Antibody Fv designs against limonene-1,2-epoxide hydrolase

The target is limonene-1,2-epoxide hydrolase from Actinomycetes. The site centers on its C-terminal helix, which carries both hydrophobic and acidic side chains.

Target sequence: MSIDNERVVRDFLGAMGPTPADIGAAVDRFLTEDCVWENPGSPVCRGREQIMALMPPAFAQLVVRFRSVAVTGDTVLVERVEDMLRTDGTPIAANLKVAAAFELRDGRISAWRDYFDITRLISESEDTAG

Starting Fv: VH: QVQLQESGPGLVKPSETLSLTCTVSGFTPPIYVDHWVRQAPGKGLEWLGVITNVGLTAYNTPFTSRLTISVDTSKNQFSLKLSSVTAADTAVYYCARVEKRALAHWGQGTLVTVSS VL: EIVLTQSPDFQSVTPKEKVTITCRASQSVGSYLHWYQQKPDQSPKLLIKHATTLESGIPSRFSGSGSGTDFTLTINSLEAEDAATYYCQQSRGFPRTFGQGTKLEIK

The two are predicted to dock like this:
Amino acid sequence: MSIDNERVVRDFLGAMGPTPADIGAAVDRFLTEDCVWENPGSPVCRGREQIMALMPPAFAQLVVRFRSVAVTGDTVLVERVEDMLRTDGTPIAANLKVAAAFELRDGRISAWRDYFDITRLISESEDTAG
Amino acid sequence: QVQLQESGPGLVKPSETLSLTCTVSGFTPPIYVDHWVRQAPGKGLEWLGVITNVGLTAYNTPFTSRLTISVDTSKNQFSLKLSSVTAADTAVYYCARVEKRALAHWGQGTLVTVSS
Amino acid sequence: EIVLTQSPDFQSVTPKEKVTITCRASQSVGSYLHWYQQKPDQSPKLLIKHATTLESGIPSRFSGSGSGTDFTLTINSLEAEDAATYYCQQSRGFPRTFGQGTKLEIK
């Protein structure tokens, strides 16, 4: 049976936690060695090592609520809302709306492009800062 | 309890890069957000940009091509680099830390003069 | 960009008088409006956060009011130490912006 690219993406995002080690394991399992990650306000990461280096040490869990998912060829398009949590369950970011494109190769994610309002995320961080 | 202190050269030549570091001491919360603000002599406050402790940044529109803000959480520092400076960049530079969106804690400020 | 316009630019005031400074935003900022005091050769100091909340350690003669686009800082009984420049600042949108400042001097 052919690989279900939508399920790979859903499983990847669901495997991001609840510990920082689990995030590392998800990256190793679901991403290609040469995966390119593009994230607003951050440098483009090429390969798993750079992707993991960009992850904050305190980031332990991603909690995702999918809105829409579509597949076209080897691309999975995702509309989601997410929380980024620390190990103790406190948010780094909450209720972040993200649109994304995931490109897949041989059942692994080879490109990951996030689109979100970075300024809203900064403002939400300021709401909880201090 | 939280104290901020700017450091860096007070004199920078035109066309060069202005570089400042803000060192933060005292309590470090798990989420913090820090800003750079400047004030030209005799002028008002001008917001430059912001950085979160996870490295997310936003810059004031005139500075998007010249300004880089970075954070080093292991040293409790964040920094500013402003490239291609002119006399118009002469100002007192302040770093500040947010509490609930308000700039609650300010450094003492450091004057940077751009002059030949 | 959200423009903040303060009024007046300058005011010479007598001690013990009530002083009112206004800040008008070019679009709604909700309650995301903060007031700062800057004395000569000093850093700005947070006075009022979120339009109305007095910062810890600030004298009760200072108060803030308003929401949306129209905001007021009030000093109910001016003291000599209140001679300073006052700035409003919005944190609703990016870029963050300051008003042009209001300078208070003592007669």

Binder residues are marked HC (heavy chain) or LC (light chain), and unmarked residues are the target's. Numbering is sequential along each chain. All structures and binding outcomes here are predictions, with no affinity measurements behind them.

At the start, HC V50, HC T52, HC L56 and LC F94 surround I122, while HC H35 and LC R96 make polar contacts with E126. Each design is compared with the parent, the best sequence so far.

Design 1 is HC R101Y in CDR-H3, where arginine lies against S123 and E126 and forms a salt bridge with D127. The replacement is computed to be neutral and is not kept. Tyrosine retains the backbone hydrogen bond to E126 and touches D127. A new hydrogen bond from LC Y32 to D127 may offset the lost bridge.

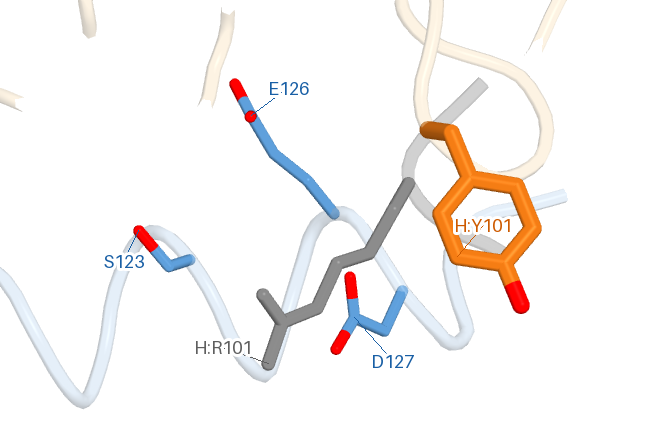
HC R101Y beside S123, E126 and D127, with the old side chain gray, the new one orange and target residues blue. Only one of the repeated predictions is pictured each time, with dashes for its possible hydrogen bonds; some don't hold up in repeat predictions, and the text doesn't count them.

Design 2 pairs HC R101K with HC V33N in CDR-H1, whose valine rests on S125 and E126. Together they are computed to be unfavorable. Lysine preserves the D127 bridge, and asparagine hydrogen-bonds to S125, E126 and the I122 backbone. The S123 hydrogen bond passes from LC R96 to the lysine. The new bonds may not repay the cost of burying polar groups, though neither replacement can be blamed alone.

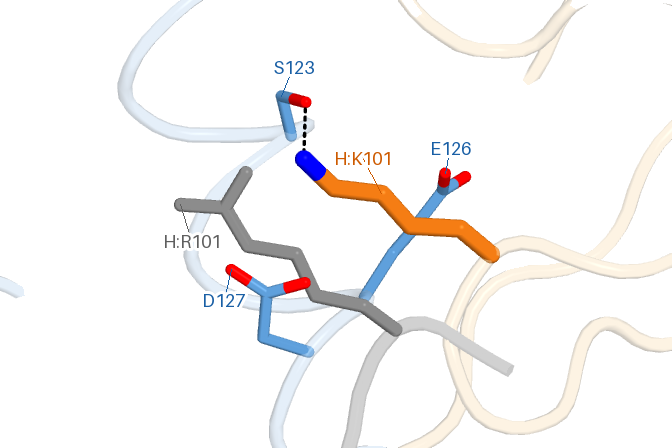
HC R101K with S123, E126 and D127.

Design 3, HC I31V, shortens a CDR-H1 residue that touches S125 and A129 and makes a backbone hydrogen bond with G130. The computed effect is neutral, so the parent stands. Valine still reaches S125 and A129, suggesting that the extra carbon is dispensable. The G130 bond disappears, while HC T57 gains one to the G41 backbone.

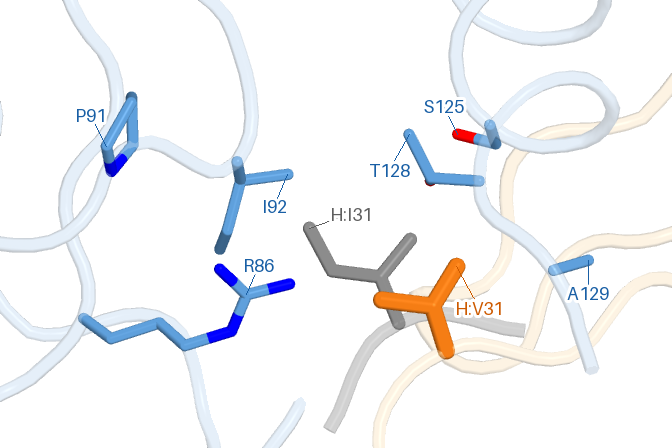
HC I31V near S125, T128 and A129.

Design 4 combines HC I31T at that position with HC N53H in CDR-H2, where asparagine has no lasting target contact. It is computed to be level with the parent and is set aside. Threonine trades the isoleucine's contacts for a hydrogen bond to R86, perhaps an even exchange, and histidine finds no steady partner.

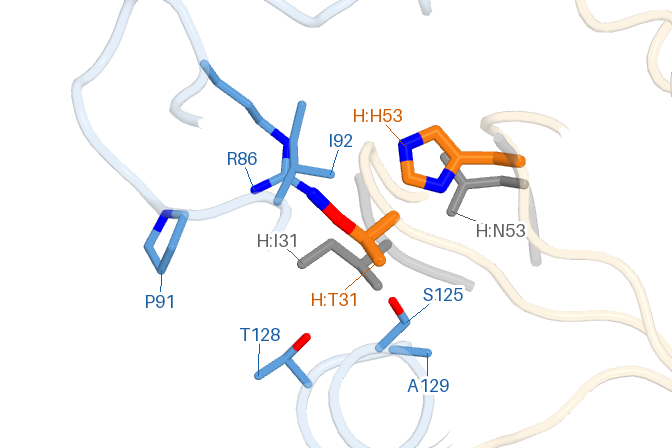
HC I31T and HC N53H with R86, I92, S125 and A129.

Design 5 enlarges the same unengaged asparagine with HC N53W. This is computed to make little difference and is not retained. Tryptophan reaches P56, I92 and S125, but HC I31 loses S125, which may cancel the benefit.

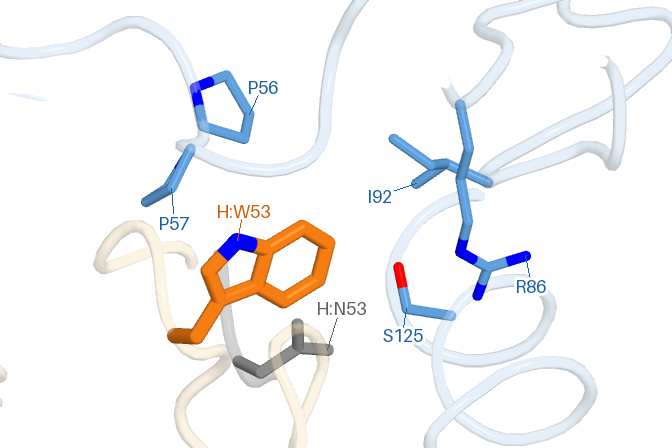
HC N53W among P56, R86, I92 and S125.

Design 6 gives that position a negative charge through HC N53D. The replacement is computed to be favorable, and this design becomes the parent. Aspartate forms a salt bridge with R86, on a strand beside the helix, while HC V54 gains I92 and HC I31 leaves S125. Charge pairing is the likely cause, since the I92 contact also appears in neutral designs.

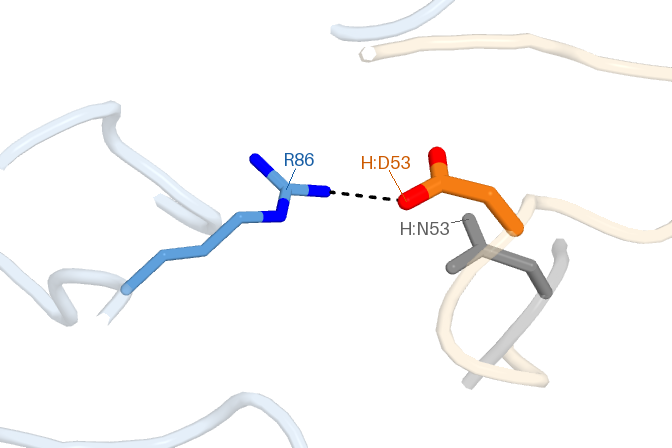
HC N53D with R86.

Design 7, HC T57G, removes a CDR-H2 side chain that only grazes I118 and I122. The result is computed to be neutral, and threonine stays. Glycine brushes those residues and G41, and HC L56 loses contact with I122. The threonine side chain seems to contribute little in this parent.

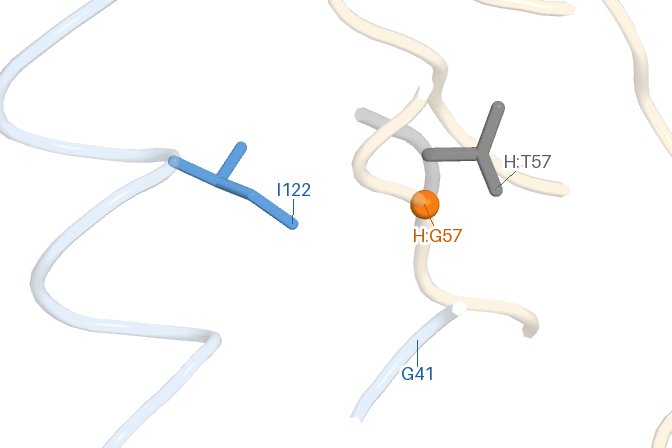
HC T57G near G41 and I122.

Design 8 adds bulk with HC I31F and HC V54L. In the parent, the isoleucine touches R86 and A129, and the valine touches P56 and I92. The pair is computed to be unfavorable. Leucine keeps the same partners, phenylalanine keeps only R86, and HC P29 loses G130. Poorer contact between CDR-H1 and the target's tail may be responsible, but the two replacements are not separated.

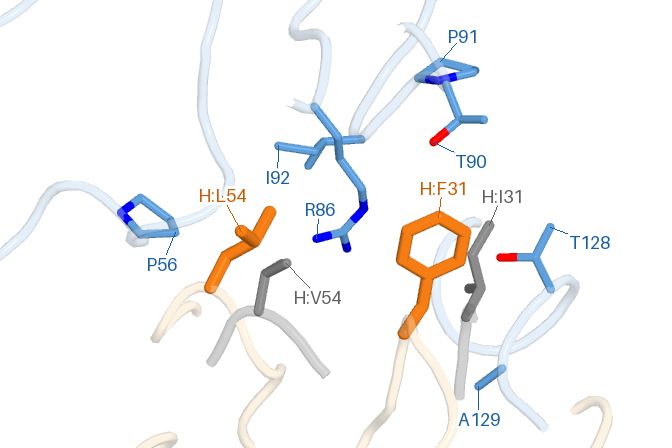
HC I31F and HC V54L with P56, R86, I92 and A129.

Design 9 is HC D53G, replacing the aspartate paired with R86. It is computed to be unfavorable. Glycine holds no stable contact, and HC V54 slips off I92. This supports the inference that the salt bridge matters.

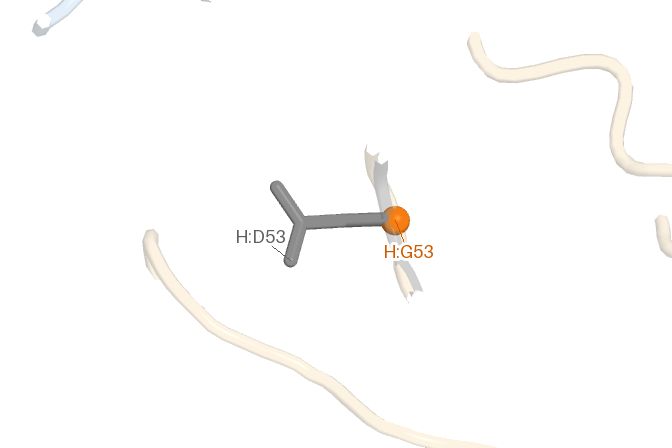
HC D53G, with the old binder laid onto the new pose and no target residue close enough to draw.

Design 10 makes LC R96F in CDR-L3, where arginine hydrogen-bonds to S123 and forms a salt bridge with E126. Against the parent, the change is computed to be unfavorable. Phenylalanine lies against E126 but supplies neither interaction, probably leaving the carboxylate poorly compensated. HC K100 also exchanges its backbone bond with E126 for a bond to G130, and HC R101 loses S123.

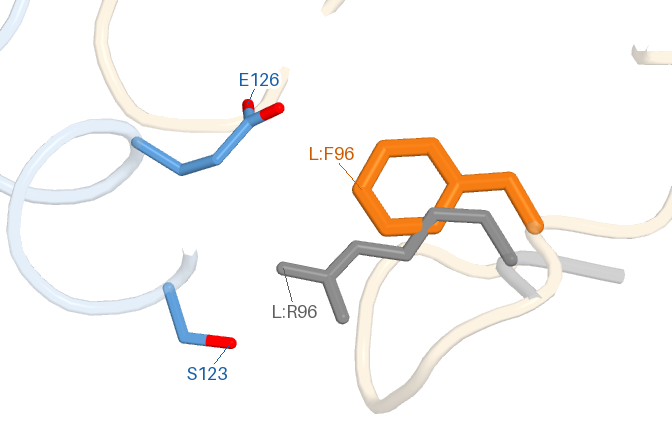
LC R96F beside S123 and E126.

Design 11, HC T52D, alters a CDR-H2 threonine seated against I122. Aspartate here is computed to be unfavorable. It loses I122 and only skims S125. Although adjacent to HC D53, this position faces a hydrophobic side chain, where a charge probably sheds water without gaining a partner.

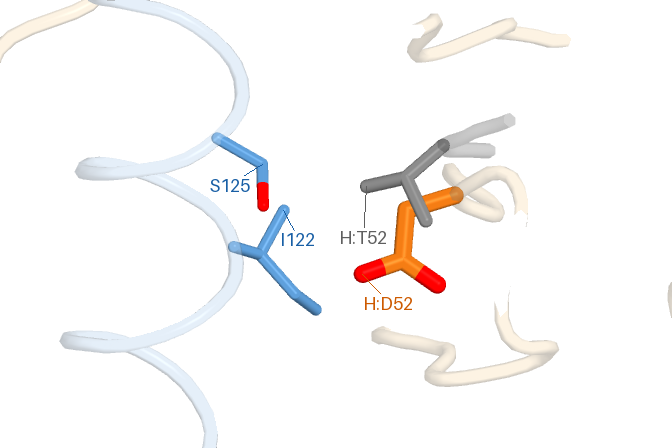
HC T52D near I122 and S125.

Design 12 is HC V33S, at the valine resting on S125 and E126. It is computed to be comparable to the parent and is not adopted. Serine hydrogen-bonds to E126 but gives up S125, while HC K100 loses its backbone bond to E126 and HC R101 packs less against D127. Gains and losses appear to balance.

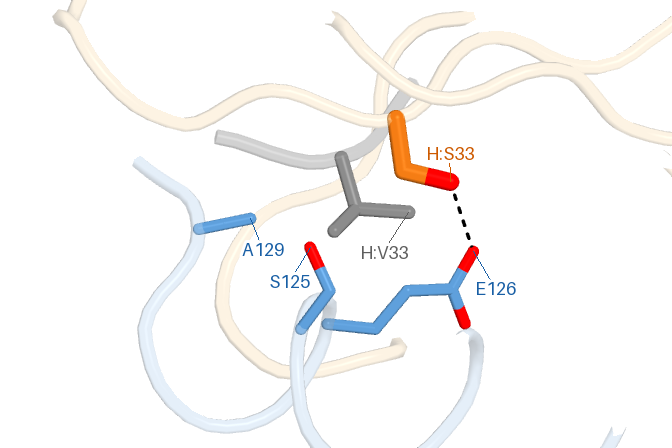
HC V33S with S125, E126 and A129.

Design 13 joins HC P30T and HC I31V in CDR-H1. The proline has no persistent contact, and the isoleucine touches R86 and A129. The combination is computed to be favorable, and both replacements enter the parent. Threonine hydrogen-bonds to D88 and meets T90, while valine retains A129. The new reach to this target loop is a plausible reason, since HC I31V alone is neutral in design 3, but that comparison uses a different parent.

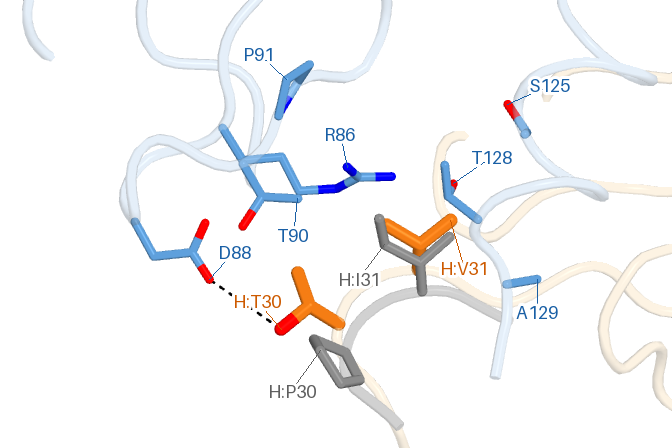
HC P30T and HC I31V with R86, D88, T90 and A129.

Design 14, HC V31E, replaces the valine next to A129. This is computed to be unfavorable. Glutamate forms a salt bridge with R86 but leaves A129, and HC T30 loses D88 and T90. Since R86 already pairs with HC D53, a second acid may add too little to cover those losses.

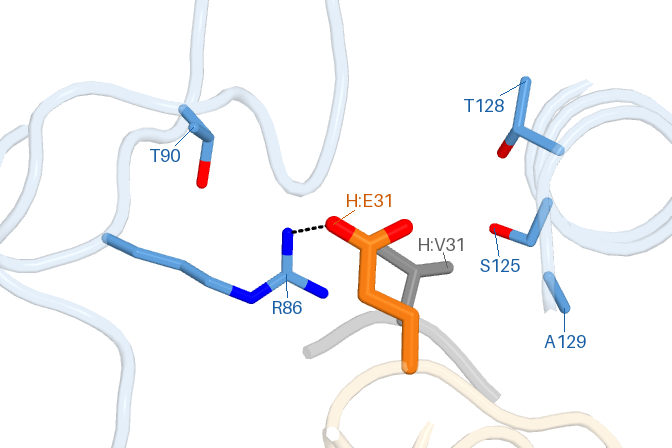
HC V31E near R86, T90 and A129.

Design 15 is HC A58V in CDR-H2, where alanine hardly reaches I122. The replacement is computed to be favorable and is kept. Valine sits against I118 and I122, and HC T57 gains a backbone hydrogen bond with G41, although HC T30 loses its bond to D88. Fuller coverage of the helix's hydrophobic face probably explains the gain.

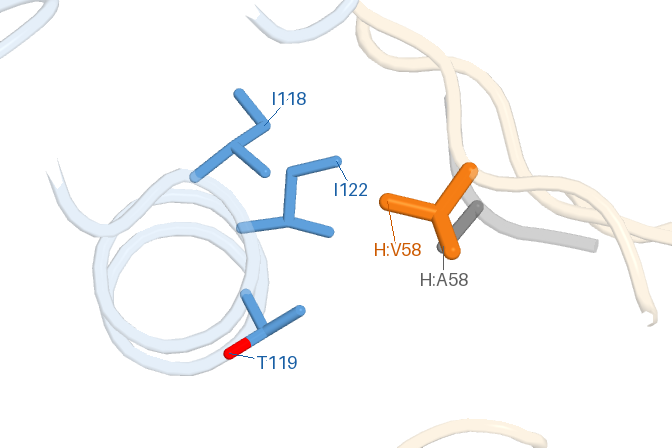
HC A58V beside I118, T119 and I122.

Design 15 is the best overall. It carries HC P30T, HC I31V, HC N53D and HC A58V, and is computed to be far more favorable than the start, with a confidently predicted interface.

Final Fv: VH: QVQLQESGPGLVKPSETLSLTCTVSGFTPTVYVDHWVRQAPGKGLEWLGVITDVGLTVYNTPFTSRLTISVDTSKNQFSLKLSSVTAADTAVYYCARVEKRALAHWGQGTLVTVSS VL: EIVLTQSPDFQSVTPKEKVTITCRASQSVGSYLHWYQQKPDQSPKLLIKHATTLESGIPSRFSGSGSGTDFTLTINSLEAEDAATYYCQQSRGFPRTFGQGTKLEIK

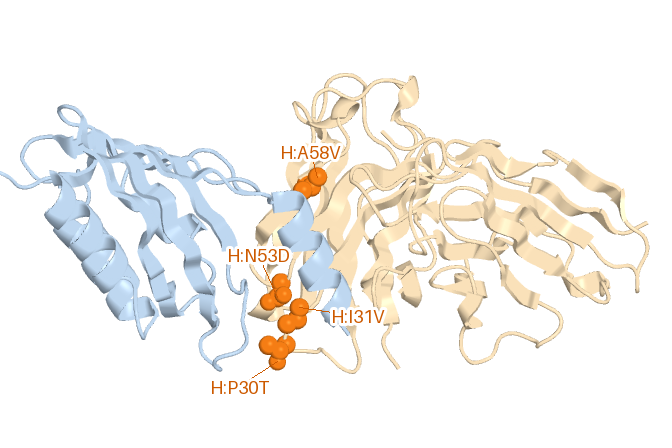
The final complex, with the target pale blue, the binder pale orange and side chains that differ from the start as orange spheres.

The predictions favor a binder that matches both chemistries of the helix. The patch formed by I118, L121 and I122 suits uncharged, largely hydrophobic side chains at HC V50, HC T52, HC L56, HC V58 and LC F94. E126 suits a hydrogen-bonding partner at HC H35 and a positive charge at LC R96. D127 pairs with HC R101, though tyrosine is tolerated there.

Beside the helix, the predictions favor an acid at HC 53 facing R86, and threonine with valine at HC 30 and HC 31. They disfavor aspartate at HC 52, glutamate at HC 31, phenylalanine at LC 96, added bulk at HC 31 and HC 54 together, and HC V33N combined with HC R101K. An added hydrogen bond or salt bridge is not enough by itself, and has to be weighed against the neighboring contacts it displaces.